Designing a nanobody against 6-carboxytetrahydropterin synthase

The target, from Buchnera aphidicola: MSTTLFRNFRFEAAHKLPYVKKEHKCYFLHGHSFLVRIYVKGKINEETGMVIDYDEIDNAFKPIRLQLNHSYLNVIKGLENPTVEILSRWIWKKLKPRLNALYLVKINETFESGCIYKE

The starting nanobody: EVQLVESGGGLVRAGGSLRLSCAASLRGISFNSIIMGWFRQDPGKEREFVAAILWSVGVTSYPDSVKGRFTISKDNARNAVYLQMNNLKPEDTAVYYCAVLNMRRSRHGEYQYWGQGTQVTVSS

Backbone model:
């Protein structure tokens, strides 16, 4: 039996997309508030009643959030072309070693759009 | 609210320099969450992006038309940004606007707050 938990995080960052056309608004420096949802999956521990403590998720994501928040994404190694797809994968790869139960990463750039990434 | 006050515009001969200033007063908005920018506009044309600076870390961005000639900078103590414009050309003649993008409210990279503008005229 397997149960999925999630935690929401938000950060603000600036970026530009260097491979879009110069007429595209994303070619030059701009910024968003990104909503990140981190999903973990596992069995309920019958002694505690939990899959994991929310604090484990929060502590694992905290240094990643601090690196991303108020930053210019394009100078971060691996985010030189910071589309939402590449950002989602980058977060997965940074977070998975710190959070074994990581199941998927969801990022919304806007209310209407986002990316789901899992491996 | 946001108040943006530009200054430093004027008449200059081609090859000359001007320095624009924009003092920002932000209420309810963290300076760490903003991008400040300069735009320019000729009558009857769309606004053209000129320069931007990410307040939190000081990263800058310029289009090719001004890169190497214009420099945006900030002054944390005065809550101001500047645009140093060197080697000015007649094509740089425009009304220059200071603008703020609040990243917490930006949906599509739009600047939400604008100053009144300052005229720059570059004569041949």

The site combines the target's strand residues E12 to A14, H30 to S33 and T110 with loop residues K16, K22, F28, L29, H70 to Y72, F111 and E112. Numbering runs sequentially along each chain, without an antibody scheme, and all mutations are in the nanobody. The structures are models, and every effect on binding is predicted from them rather than measured. The starting nanobody is the current lead until a candidate outranks it.

1. Problem: How does N32L, in CDR1, compare with the start? Solution: It ranks better and becomes the current lead. Leucine rests against target H70 as asparagine did, and a nonpolar side chain may suit that ring better. Elsewhere, the backbone of binder T60 gains a hydrogen bond to target K16, and binder R104 no longer sits near the like-charged target R10.

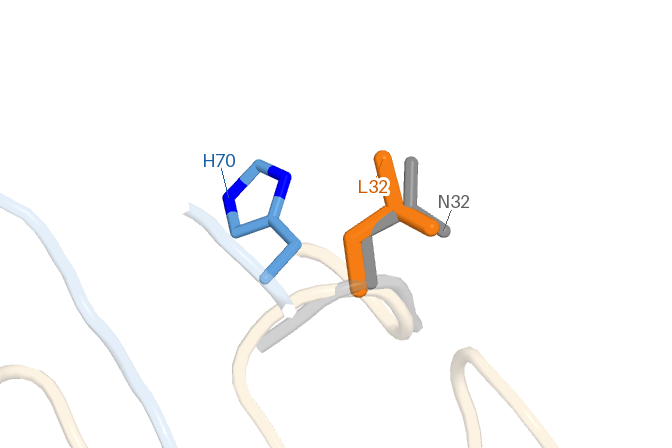
N32L beside target H70, with the old side chain gray, the new one orange and target residues blue. The close-ups each come from a single predicted structure, whose polar contacts are dashed; some don't hold up in repeat predictions, and the text doesn't count them.

2. Problem: What does V59L do in CDR2? Solution: The candidate ranks worse and is dropped. Leucine keeps valine's contact with target Y72 and adds target L29, but two hydrogen bonds go: binder T60 to target K16, and binder S61 to the target L29 backbone. The extra bulk may displace this stretch of CDR2.

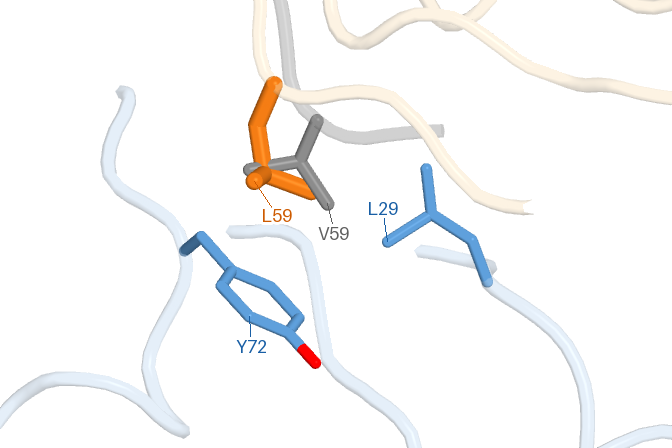
V59L with target L29 and Y72.

3. Problem: How does V57P, in CDR2, fare? Solution: It ranks far worse, so valine stays. Valine grazed target H70 and Y72, while proline makes no lasting contact. Binder S56 loses its hydrogen bond to the target H70 backbone, and T60 its bond to target K16. Proline's constrained backbone probably distorts the loop.

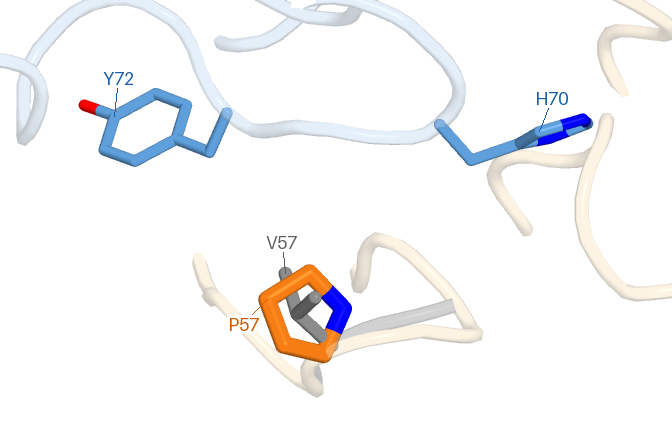
V57P with target H70 and Y72.

4. Problem: What follows from S61A, in CDR2? Solution: The ranking is worse, and serine is retained. Serine lay against target L29 and hydrogen-bonded to its backbone. Alanine, lacking the hydroxyl, only brushes it, and the neighboring T60 bond to target K16 also goes. The hydroxyl appears to anchor this segment.

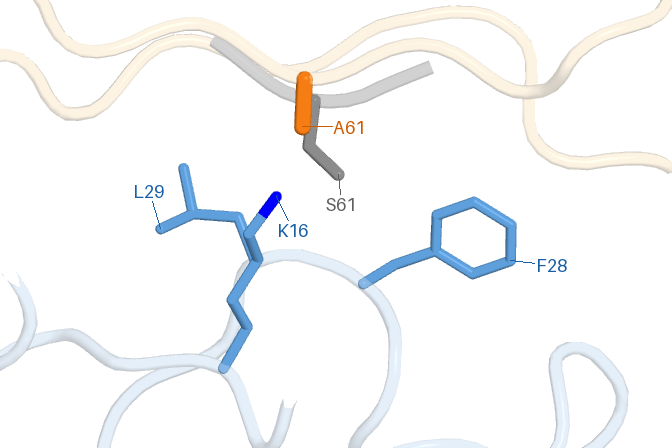
S61A with target K16, F28 and L29.

5. Problem: What is the effect of N102H in CDR3? Solution: This candidate ranks better and takes over as the current lead. Neither side chain holds a contact with the target, and binder M103 actually loses touch with target A14. The contacts do not explain the gain.

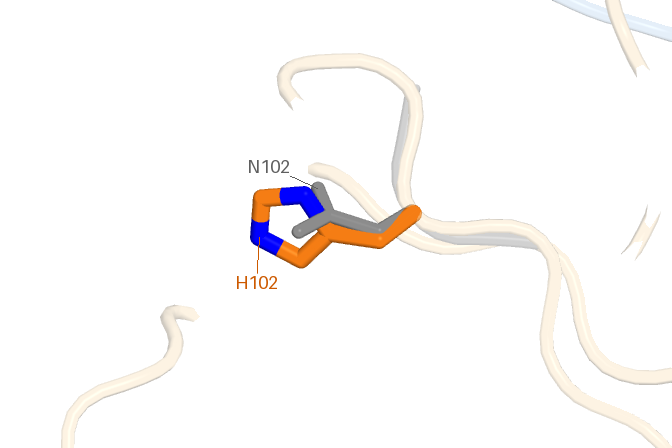
N102H, with no target residue close enough to draw.

6. Problem: How do the paired mutations S33I/V57L, in CDR1 and CDR2, perform? Solution: Together they rank better, and both enter the current lead. Binder S33 only skimmed target E12 and H70, whereas isoleucine settles against E12. Leucine trades valine's glancing contacts with target H70 and Y72 for a firmer one with S71. Binder M103 regains target A14, though L54 loses target Y72 and S56 its bond to target H70. Larger nonpolar side chains may fill the interface better here, but neither mutation can be credited alone.

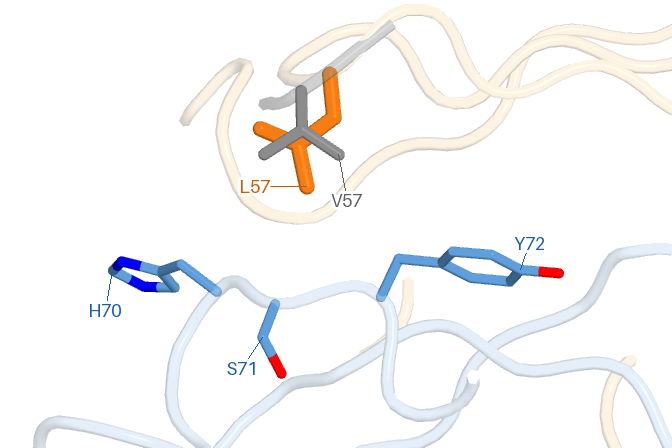
V57L with target H70, S71 and Y72.

7. Problem: Where does Y111F, in CDR3, land? Solution: It ranks about level with the current lead and is not kept. Tyrosine only grazed target L29, and phenylalanine has no persistent contact, so the hydroxyl seems to contribute little.

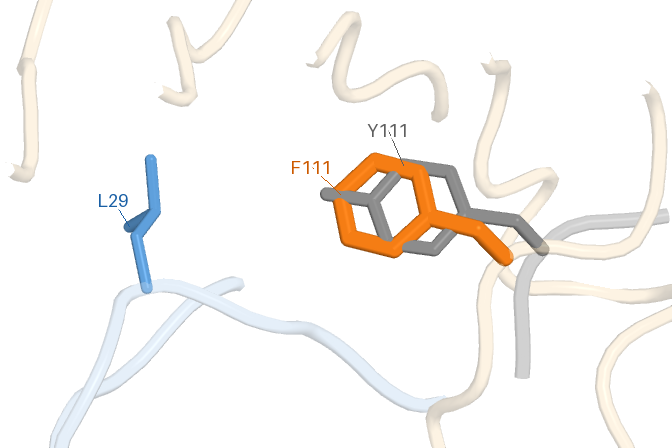
Y111F with target L29.

8. Problem: What happens with I53T in CDR2? Solution: The ranking hardly moves, and isoleucine stays. Both side chains merely brush target L29, which may be why a smaller, polar residue is tolerated.

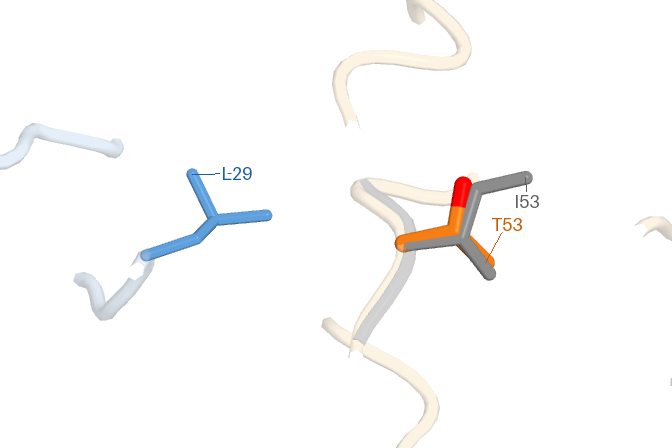
I53T with target L29.

9. Problem: What comes of S61Y/H108Q, in CDR2 and CDR3? Solution: The pair ranks far worse and is discarded. Tyrosine spreads over target K16, Y27, F28 and L29, but serine's hydrogen bond to the L29 backbone is gone, as is the T60 bond to K16. Glutamine replaces histidine's packing against target E112 with a hydrogen bond, and its backbone bonds to target K25. The lost CDR2 bonds are a plausible cause, although this candidate cannot separate the two mutations.

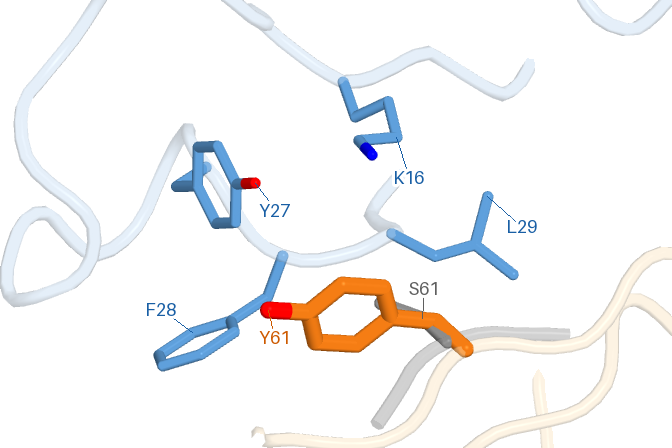
S61Y with target K16, Y27, F28 and L29.

10. Problem: How does L54I, in CDR2, compare? Solution: It ranks worse, leaving leucine in place. Leucine touched target A14, and isoleucine adds L29 and Y72. Yet binder T60 and S61 both lose their hydrogen bonds to the target. Branching nearer the backbone may shift the loop at a cost the new contacts cannot repay.

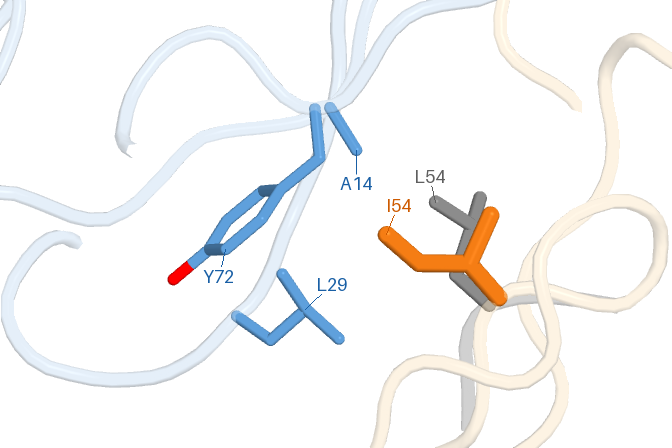
L54I with target A14, L29 and Y72.

11. Problem: What does G109D do in CDR3? Solution: It ranks about the same and is not adopted. Glycine was just within reach of target G31, while aspartate lies against target K25 and H30 and hydrogen-bonds to H32. The cost of stripping water from a charged group may offset these gains.

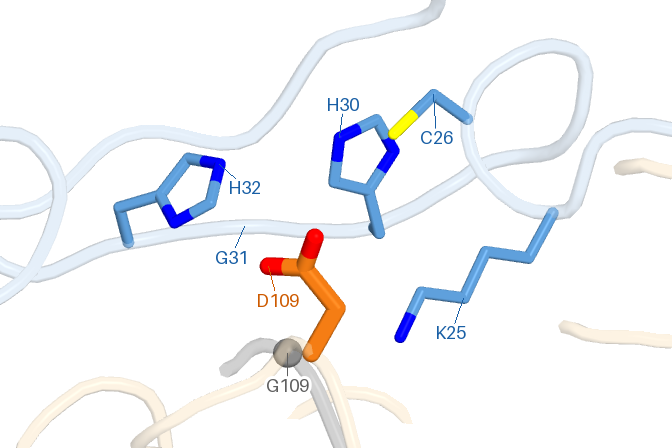
G109D with target K25, C26, H30, G31 and H32.

12. Problem: How does I53K/R107K, in CDR2 and CDR3, fare? Solution: The candidate ranks on a par with the current lead, which stands. Binder K53 brushes target L29 just as isoleucine did. Binder K107 gives up arginine's salt bridge with target E112 and only skims target T110 and F111. The bridge may matter little, though the mutations could mask each other.

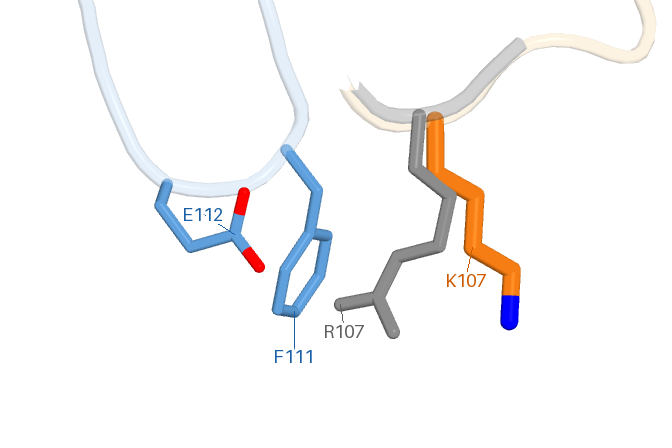
R107K with target F111 and E112.

13. Problem: What is the effect of R107G in CDR3? Solution: The ranking is essentially unchanged, and arginine stays. Glycine loses the salt bridge with target E112 and grazes target T110 and F111, while binder H108 gains contact with T110. With both lysine and glycine tolerated, the bridge looks dispensable.

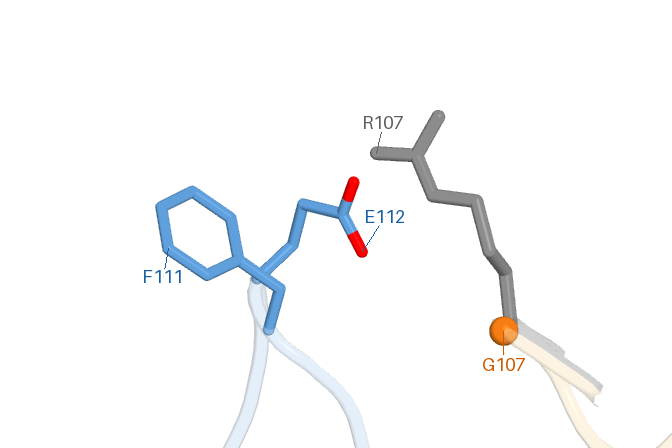
R107G with target F111 and E112.

14. Problem: Where does L54W/R104K, in CDR2 and CDR3, land? Solution: It ranks worse, and neither mutation is kept. Tryptophan extends leucine's contact with target A14 to H70, S71 and Y72, while binder L57 loses S71. Lysine still touches target E12 but lacks arginine's salt bridge to it. Crowding in CDR2, the missing bridge or both could be responsible.

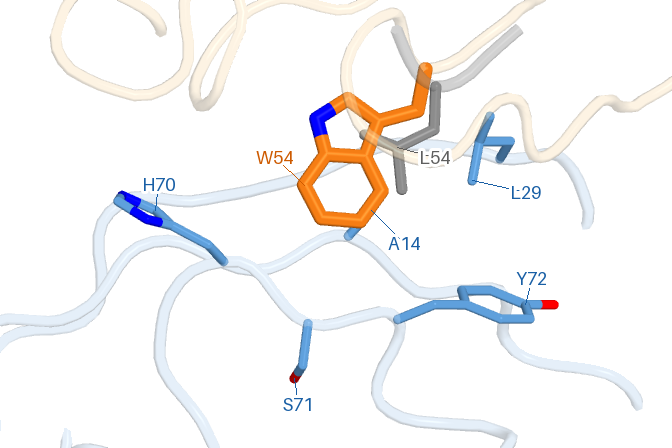
L54W with target A14, L29, H70, S71 and Y72.

15. Problem: What follows from I53L/Y111L, in CDR2 and CDR3? Solution: These mutations rank worse together and are set aside. Binder residue 53 still brushes target L29, while residue 111 loses its faint contact there. Elsewhere, binder T60 loses its bond to target K16, R104 its packing against target E12, and R107 its bridge to target E112. An indirect change in loop shape is possible, but it cannot be assigned to either mutation.

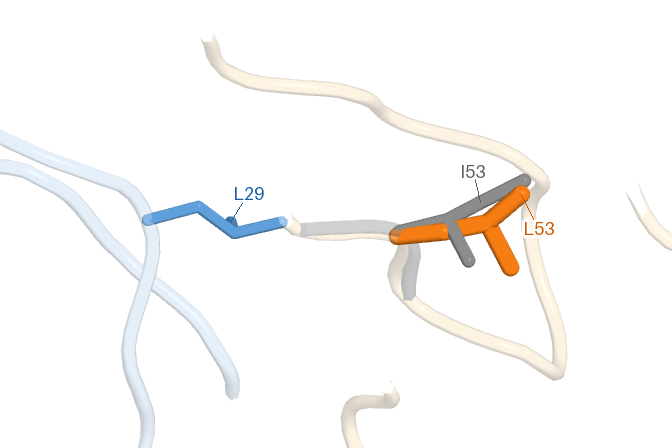
I53L with target L29.

16. Problem: How does S61Y, in CDR2, perform alone? Solution: It ranks far worse, so serine remains. Tyrosine meets target K16, Y27 and F28 but gives up serine's packing and hydrogen bond at L29. Binder T60 loses its bond to target K16, and framework P63 leaves target F28. This mutation is enough for a drop like that in candidate 9. Since alanine also ranks worse, the lost hydrogen bond probably matters, with bulk adding to the penalty.

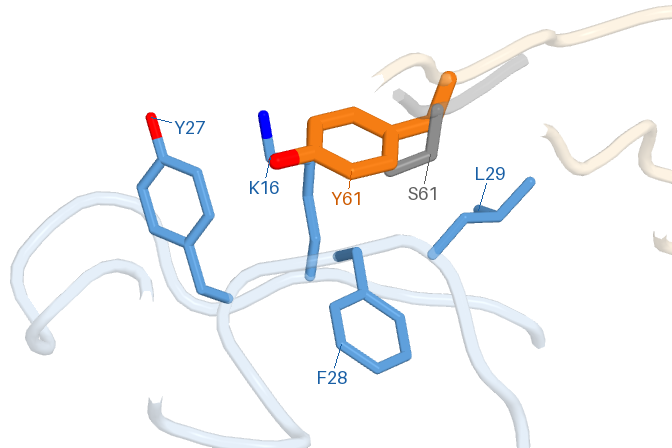
S61Y with target K16, Y27 and F28.

17. Problem: What happens with M103T in CDR3? Solution: The candidate ranks far worse and is rejected. Methionine spanned target E12, A13, A14, G31 and H32, and made a backbone-to-backbone hydrogen bond with target S33. Threonine keeps only G31 and H32, and the T60 bond to target K16 also disappears. A short, branched side chain apparently cannot cover both strands as long, flexible methionine does.

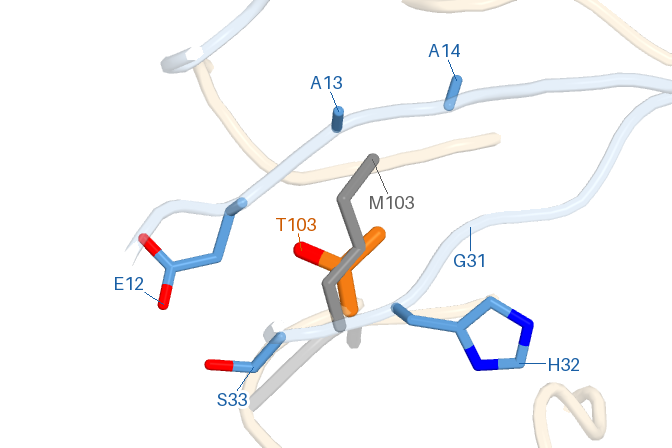
M103T with target E12, A13, A14, G31, H32 and S33.

The best design is candidate 6, which carries N32L/S33I/V57L/N102H and ranks far better than the start, with a confidently predicted interface: EVQLVESGGGLVRAGGSLRLSCAASLRGISFLIIIMGWFRQDPGKEREFVAAILWSLGVTSYPDSVKGRFTISKDNARNAVYLQMNNLKPEDTAVYYCAVLHMRRSRHGEYQYWGQGTQVTVSS

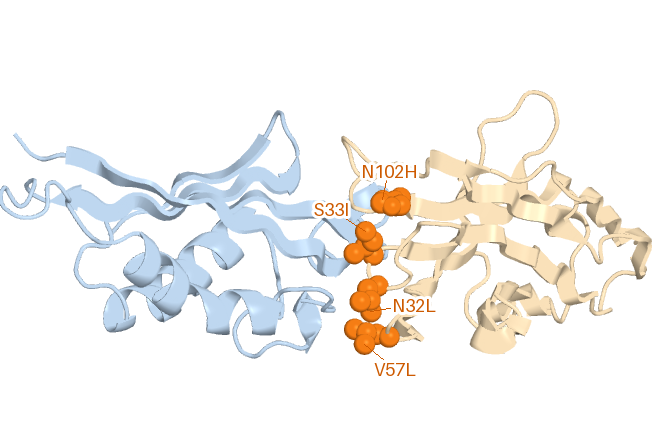
The final complex, with the target pale blue, the nanobody pale orange and side chains that differ from the start as orange spheres.

For this target, the predictions favor a long, flexible nonpolar side chain at binder position 103, lying across the strands, and serine at 61, bonded to the target L29 backbone. They also favor preserving the bond from the binder T60 backbone to target K16: every candidate that loses it ranks worse, although it may partly be a sign of a well-seated CDR2.

Around these anchors, the preferred binder residues are leucine at 32 against target H70, leucine at 54 against A14, valine at 59 against Y72, and the I33/L57 pair against E12 and S71. Histidine is favored at 102 for reasons the contacts leave open. The modelled interface also includes binder I35 against target L29 and H30, F49 and P63 against target F28, and salt bridges from D64 to target K22 and R104 to target E12, none of them tested individually.

Binder positions 53, 107 and 109 accept some changes without gain, as does 111 when it stays aromatic. The predictions argue against proline at 57, alanine or tyrosine at 61, threonine at 103, and extra contacts at 54 or 59 that come at the expense of the CDR2 hydrogen bonds.